The target was an HTH LytTR-type domain-containing protein from Paenibacillus, possibly represented here by a single domain. The binder was a 119-residue nanobody, numbered sequentially rather than by an antibody convention.

Target sequence: MIGTLKYWVNALNASGHIYEVVDRNVVVNVKNVTYVDVITRHAFFCGSGTKPKKCTMSHYLCEEFVKKYPDIPNNMI

Starting nanobody: QVQLVESGGGLVQPGGSLRLSCAASGSIDSIEPMGWYRQAPGEQRESVASMDDDGNAYYADSVKGRFTISRDNAKNTVALQMNSLKPEDTAVYYCHALIYSRNRLIRYWGQGTQVTVSS

Modelled complex:
């Protein structure tokens, strides 16, 4: 299942989208990520109210994400 | 527009306890994680403990079982109970928060409070 998801993400990205797998069965649109917290392993997105939207990332994929997209603000020291 | 104010540092003997407190004030829609970093002389600043807005706590391995973080969302405060203190816990402790306001997330730091563990 995860391999199939990664295959579809790779196909979509070959067509010009920017998606990343960040956890088992979790895909994010990189253009919408506004901050990454490496301690709690959350990706944050703009919300419609007084709280941002967020999703959890696996330990490994969070570290890889921050390395690949260093221009997105984060708290890696 | 946002300010973090720490309190509770000081000098304590090995095996002793201290409680740090931090209050956030200003233009705040929500606080995502709130917690503590520390920096010893000649070292890089490191995360000590953090609590997200769902109440999950995250600790550095070196403090697990000795330090307890707690958070009061109504008062926008976080506290760190530090027990069984060791000389290697000596550092400046900084309150840290990721604060959401006006559709933006911004990191804020306190001024720091000194903790010294010495016999």

The site on the target combined strand residues, including Y35, D37, H42, F44 and K54, with loop residues such as I39, T40, C46, G47 and T50 to P52. All structures and effects on binding were computed, and none was measured. Each design was made by mutating the best nanobody so far, called the baseline, and was compared with it.

## Design 1

In P33→K + L105→I, the CDR1 proline had only grazed target D37, T40 and F44, while the CDR3 leucine had rested on F44 and P52. The pair was predicted to help binding and became the baseline. K33 formed a salt bridge with target D37, and I105 lay against target Y35 and F44. Binder E32 gained a salt bridge to target K51, although binder R107 lost its hydrogen bond to Y35. Giving the target's aspartate a positive partner plausibly helped, but neither mutation was tested alone.

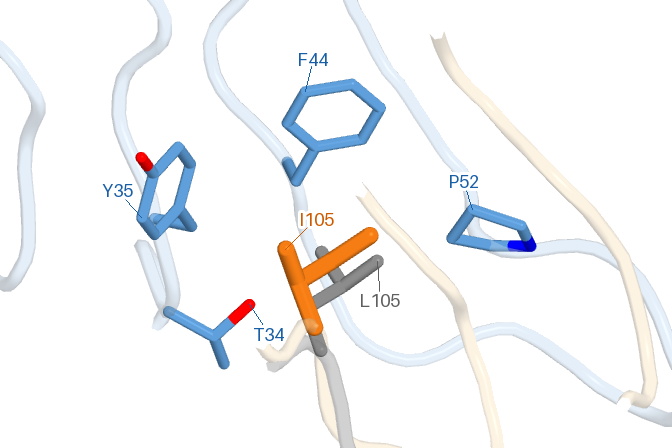
L105→I near target Y35, F44 and P52, with the old side chain in gray, the new one in orange and target residues in blue. In every panel, a dashed line is a polar contact in that particular model; some don't hold up in repeat predictions, and the text doesn't count them.

## Design 2

Y58→W + R107→Y replaced a CDR2 tyrosine lying on target I39 and T40 and a CDR3 arginine at the fringe of Y35, N74 and N75. Predicted binding deteriorated sharply, and the baseline was retained. No reliable binding pose emerged. Tryptophan may have been too bulky for the tyrosine's place, but the two effects could not be separated.

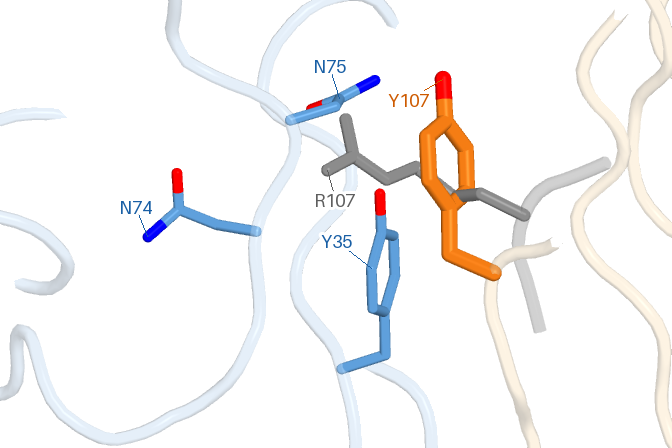
R107→Y beside target Y35, N74 and N75.

## Design 3

D29→G + S101→Y changed a CDR1 aspartate touching target T50 and a CDR3 serine with no lasting target contact. The predicted outcome was a gain of affinity, and both mutations entered the baseline. Neither new residue touched the target consistently, but binder S30 exchanged its hydrogen bond to the target's T50 backbone for one to K51. Glycine may have let CDR1 settle differently, though the contacts did not clearly explain the gain.

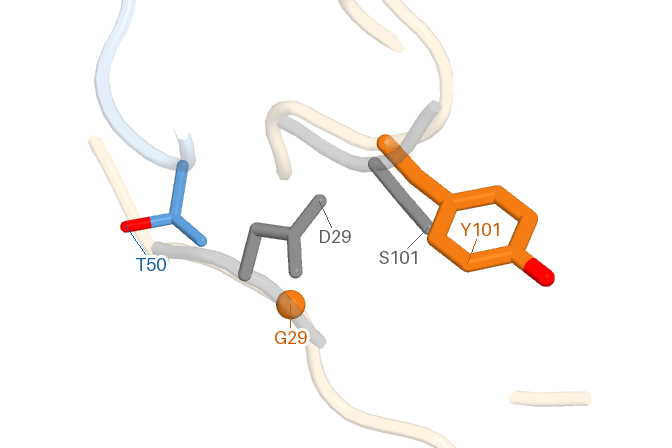
D29→G and S101→Y, shown with target T50.

## Design 4

D54→E + Y100→P altered a CDR2 aspartate paired with target K54 and a CDR3 tyrosine that hydrogen-bonded to the target's G47 backbone while covering T50, K51 and P52. The modelled result was a large loss of binding, so neither was kept. The complex could not be placed with confidence. Glutamate preserved the charge, whereas proline removed the ring and hydroxyl and constrained the backbone, making it the likelier cause.

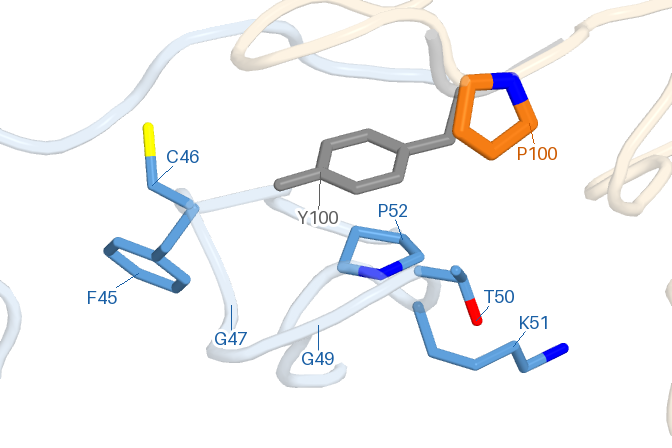
Y100→P, superimposed on the baseline pose, near target G47, T50, K51 and P52.

## Design 5

R102→H + I106→T + R107→P fell entirely within CDR3, where only R107 of the three had made steady contact, against target Y35. Together they were predicted to help binding, and this design became the baseline. H102 and T106 remained clear of the target, and P107 merely brushed Y35. With no contact gained, the benefit may have come from a stiffer loop or from less positive charge near a lysine-bearing site.

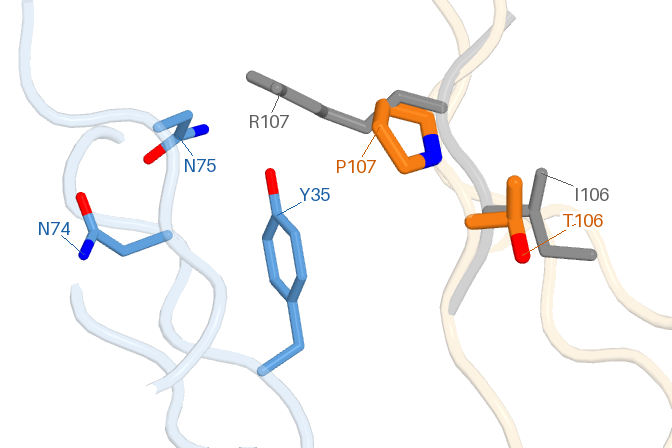
R107→P and I106→T near target Y35, N74 and N75.

## Design 6

S30→N + Y100→V + I105→P replaced the serine bonded to target K51, the tyrosine spanning the G47 to P52 loop, and the isoleucine on Y35 and F44. Computed binding deteriorated greatly, leaving the baseline in place. N30 lost the hydrogen bond and V100 reached only target P52, while P105 kept the isoleucine's partners. Binder E32 shifted from target K51 to K54. The weakened hold on the target loop was a likely cause.

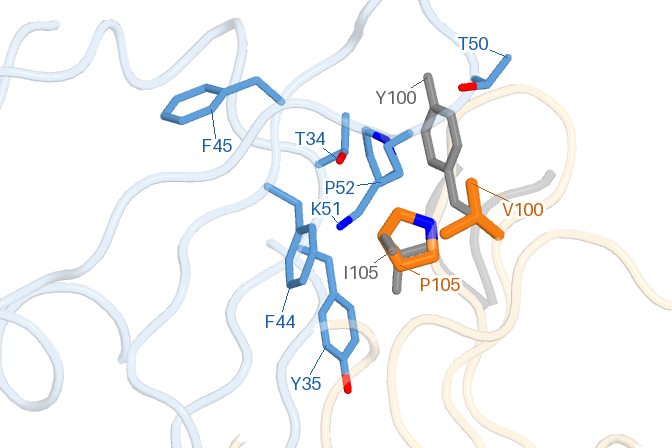
Y100→V and I105→P with target Y35, F44, T50, K51 and P52.

## Design 7

I105→F + P107→F put aromatic rings in place of the isoleucine on target Y35 and F44 and the proline at the edge of Y35. The prediction was a loss of affinity, and the pair was dropped. F105 additionally reached target T34 and P52, and F107 met N75, while binder L98 moved from target D37 to F44. Broader contact thus brought no benefit, perhaps because the rings displaced neighbouring side chains or because the proline's constraint was lost.

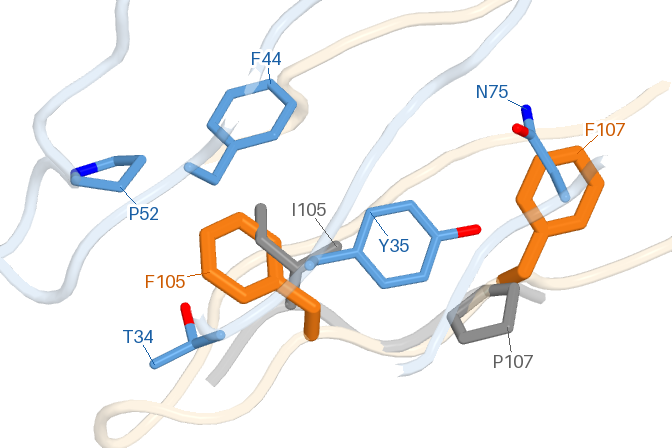
I105→F and P107→F against target T34, Y35, F44, P52 and N75.

## Design 8

E32→K + D53→F removed two acidic residues salt-bridged to target K51, the glutamate also lying against F44 and P52. The modelling indicated a large loss of binding, and the baseline stood. No dependable pose was found. The target lysine had probably lost its acidic partners and been confronted with a like charge.

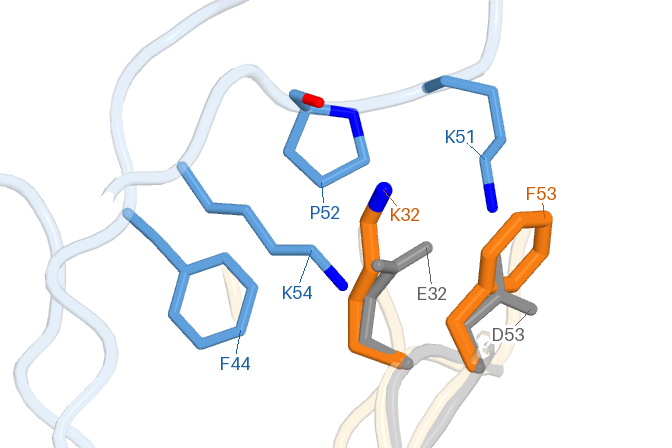
E32→K and D53→F, overlaid on the baseline pose, near target F44, K51, P52 and K54.

## Design 9

K33→W + D53→Q + L98→W changed the lysine paired with target D37, the aspartate paired with K51, and a CDR3 leucine resting on Y35 and D37. The combination was predicted to hurt binding severely and was discarded. Its placement on the target was uncertain. Charge pairing was removed on both sides of the site, and two tryptophans may also have crowded the surface around target D37.

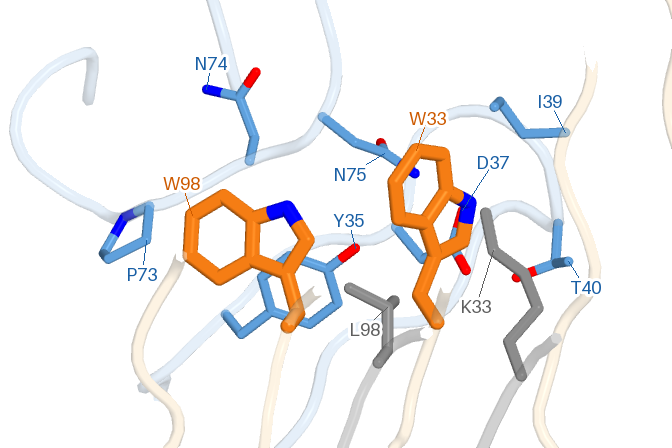
K33→W and L98→W around target Y35, D37, T40 and N75.

## Design 10

D53→N + I105→R altered the aspartate bridging to target K51 and the isoleucine against Y35 and F44. Predicted binding fell steeply, and the baseline was unchanged. The model gave no trustworthy pose. Asparagine has the shape of aspartate without its charge, while arginine brought a long, charged side chain to an aromatic patch near the target's lysines. Either could have been responsible.

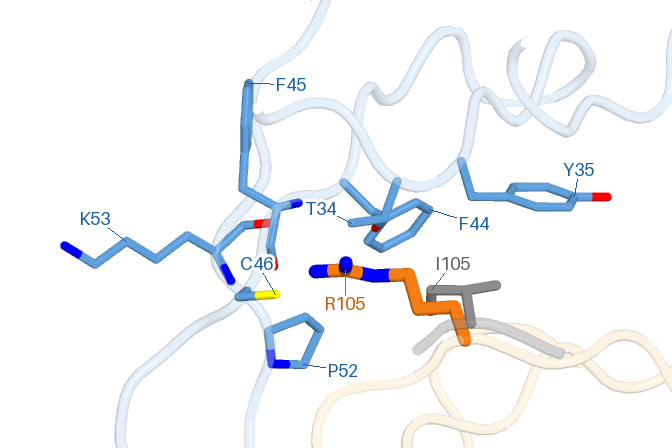
I105→R, placed on the baseline pose, near target Y35, F44, P52 and K53.

## Design 11

K33→P + Y101→S + I105→L restored three starting residues. The lysine had engaged target D37 and T40, the isoleucine Y35 and F44, and the tyrosine nothing consistently. The predicted outcome was a large loss of affinity, so the reversions were not kept. P33 offered target D37 no salt bridge, and L105 returned to target F44 and P52. Binder S30 and E32 both lost their bonds to target K51, turning to the T50 backbone and K54 respectively. This supported the value of the three earlier mutations as a group.

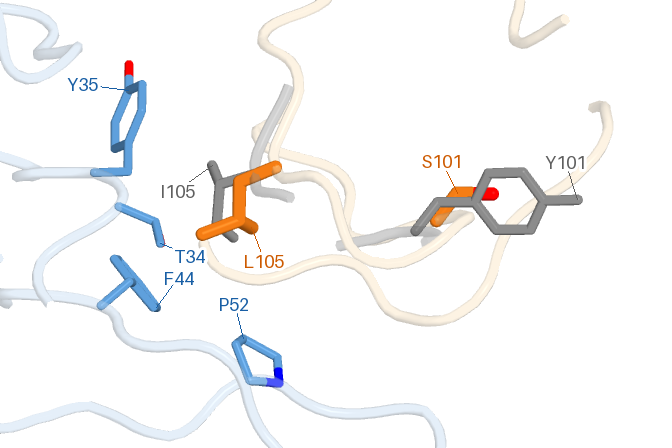
I105→L and Y101→S, shown with target Y35, F44 and P52.

## Design 12

D52→G + Y58→H changed two CDR2 residues, an aspartate against target H42 and the tyrosine on I39 and T40. Modelled binding suffered a large loss, and both were set aside. No well-defined complex resulted. Glycine left no side chain for the target histidine, and the smaller, more polar ring at 58 probably suited target I39 less well.

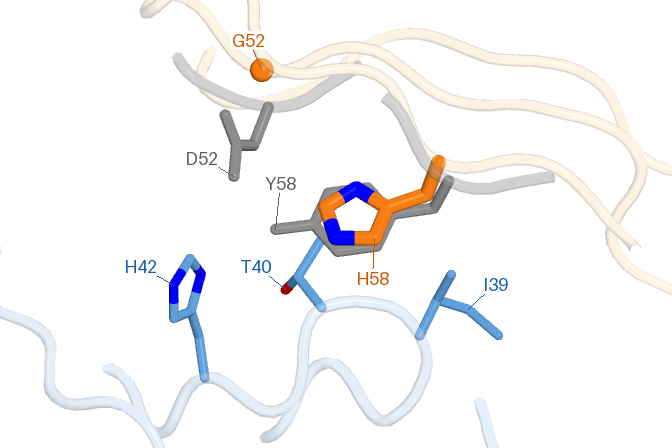
Y58→H and D52→G near target I39, T40 and H42.

## Design 13

S50→L + D52→H enlarged a CDR2 serine that skimmed target I39 and replaced the aspartate beside H42. These mutations were predicted to hurt binding badly and were not adopted. The pose was again unreliable. Added bulk, or the loss of negative charge near target H42 and K54, could have accounted for this.

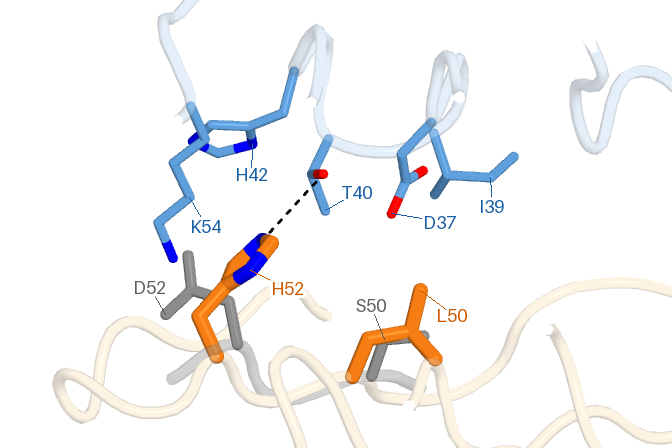
D52→H and S50→L among target D37, I39, T40, H42 and K54.

## Design 14

D52→L + L98→M substituted the aspartate on target H42 and the leucine on Y35 and D37. Computed binding deteriorated, and the baseline remained. L52 touched target T40 instead of H42, while M98 kept the leucine's contacts and added F44. Binder D54 lost its salt bridge to target K54, suggesting that the aspartate at 52 had helped to position its CDR2 neighbour.

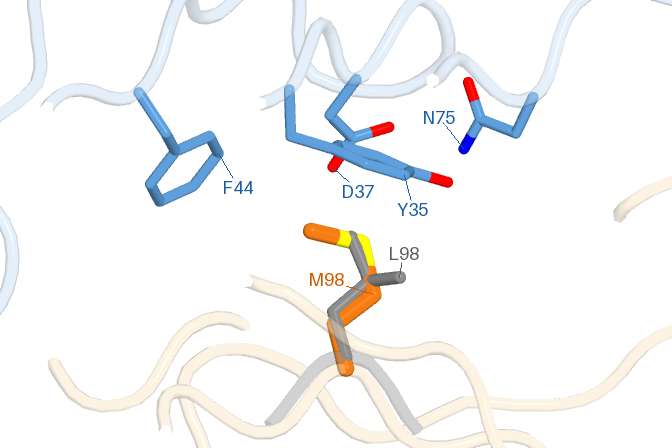
L98→M beside target Y35, D37 and F44.

## Design 15

S30→G + Y58→F removed the hydroxyl groups of the serine bonded to target K51 and the tyrosine on I39 and T40. The prediction was for lower affinity, and neither was carried forward. G30 only grazed target T50, and F58 retained T40 but not I39. Binder E32 swung from target K51 to K54, and binder D52 left H42. Small deletions thus appeared to loosen the contacts around them.

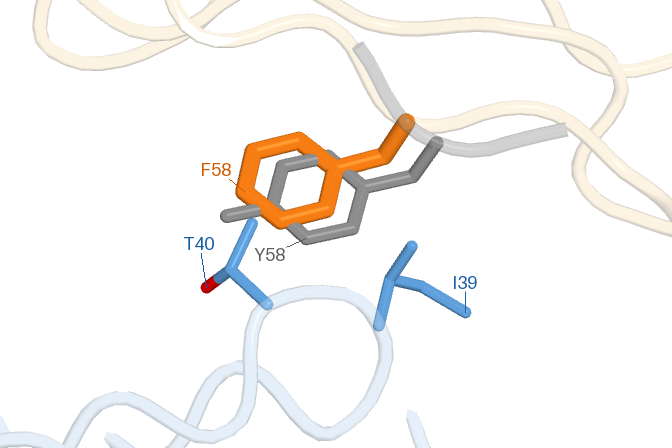
Y58→F next to target I39 and T40.

## Design 16

D52→A + D53→N neutralized adjacent CDR2 aspartates that had contacted target H42 and K51 respectively. The model indicated a large loss of binding, and the baseline was kept. No convincing pose was obtained. Since neither mutation added appreciable bulk, lost negative charge was a likelier explanation than crowding.

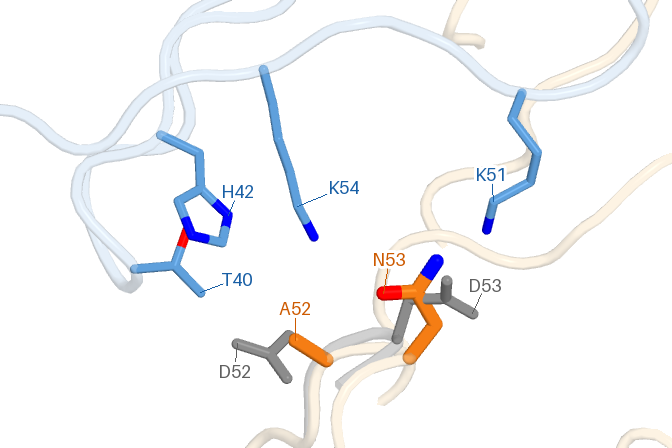
D53→N and D52→A, superimposed on the baseline pose, near target H42, K51 and K54.

## Design 17

E32→D + Y100→F shortened the glutamate that reached target F44, P52 and K51, and removed the hydroxyl of the tyrosine bonded to the G47 backbone. The pair was predicted to hurt binding and was not kept. D32 paired with target K54 instead of K51 and lay close to the like-charged D37. F100 still covered the target loop but made no hydrogen bond. Binder S30, D52 and D54 also lost their contacts with target K51, H42 and K54 respectively. Side-chain reach and hydrogen bonding may therefore have mattered beyond charge and aromatic character.

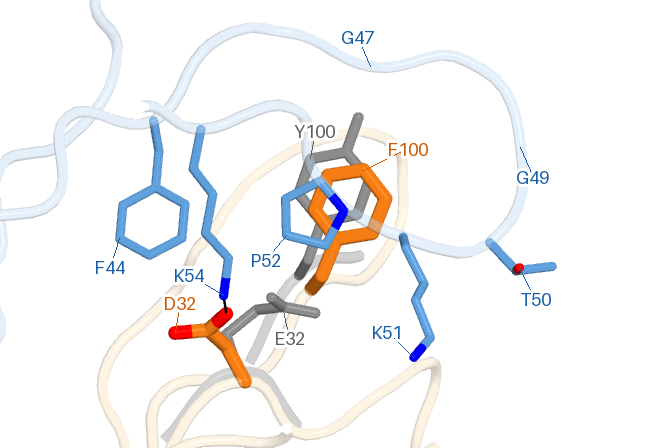
Y100→F and E32→D with target F44, G47, T50, K51, P52 and K54.

## The final design and the target's preferences

The best design overall was design 5, carrying D29→G + P33→K + S101→Y + R102→H + L105→I + I106→T + R107→P. It was predicted to bind far better than the starting nanobody, although its interface was modelled with only moderate confidence.

Final nanobody: QVQLVESGGGLVQPGGSLRLSCAASGSIGSIEKMGWYRQAPGEQRESVASMDDDGNAYYADSVKGRFTISRDNAKNTVALQMNSLKPEDTAVYYCHALIYYHNRITPYWGQGTQVTVSS

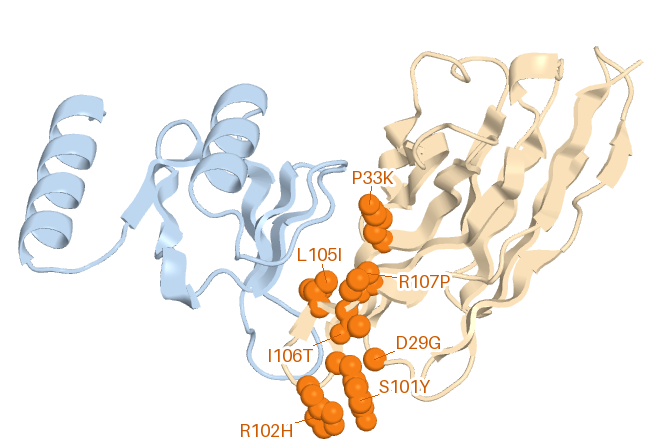
The final complex, with the target in pale blue, the binder in pale orange and side chains that differ from the start as orange spheres.

Because mutations were always combined, the preferences at single positions remained inferences. The predictions favored a binder that matched the site's mixed charges: lysine at 33 for target D37, glutamate at 32 and aspartate at 53 for target K51, and aspartate at 54 for target K54. Serine at 30 supplied a hydrogen bond to target K51, and aspartate at 52 sat against target H42.

They also favored tyrosine at binder position 100, covering target T50 to P52 and bonding to the G47 backbone, and tyrosine at 58 over target I39 and T40. Medium-sized aliphatic residues, leucine at 98 and isoleucine at 105, suited the surface around target Y35 and F44. Binder positions 29, 101, 102, 106 and 107 accepted changes while making little direct contact. The changes to avoid, on these predictions, were neutralizing or reversing the acidic residues, replacing either interface tyrosine even with phenylalanine, and putting large rings or a positive charge against the target's aromatic patch.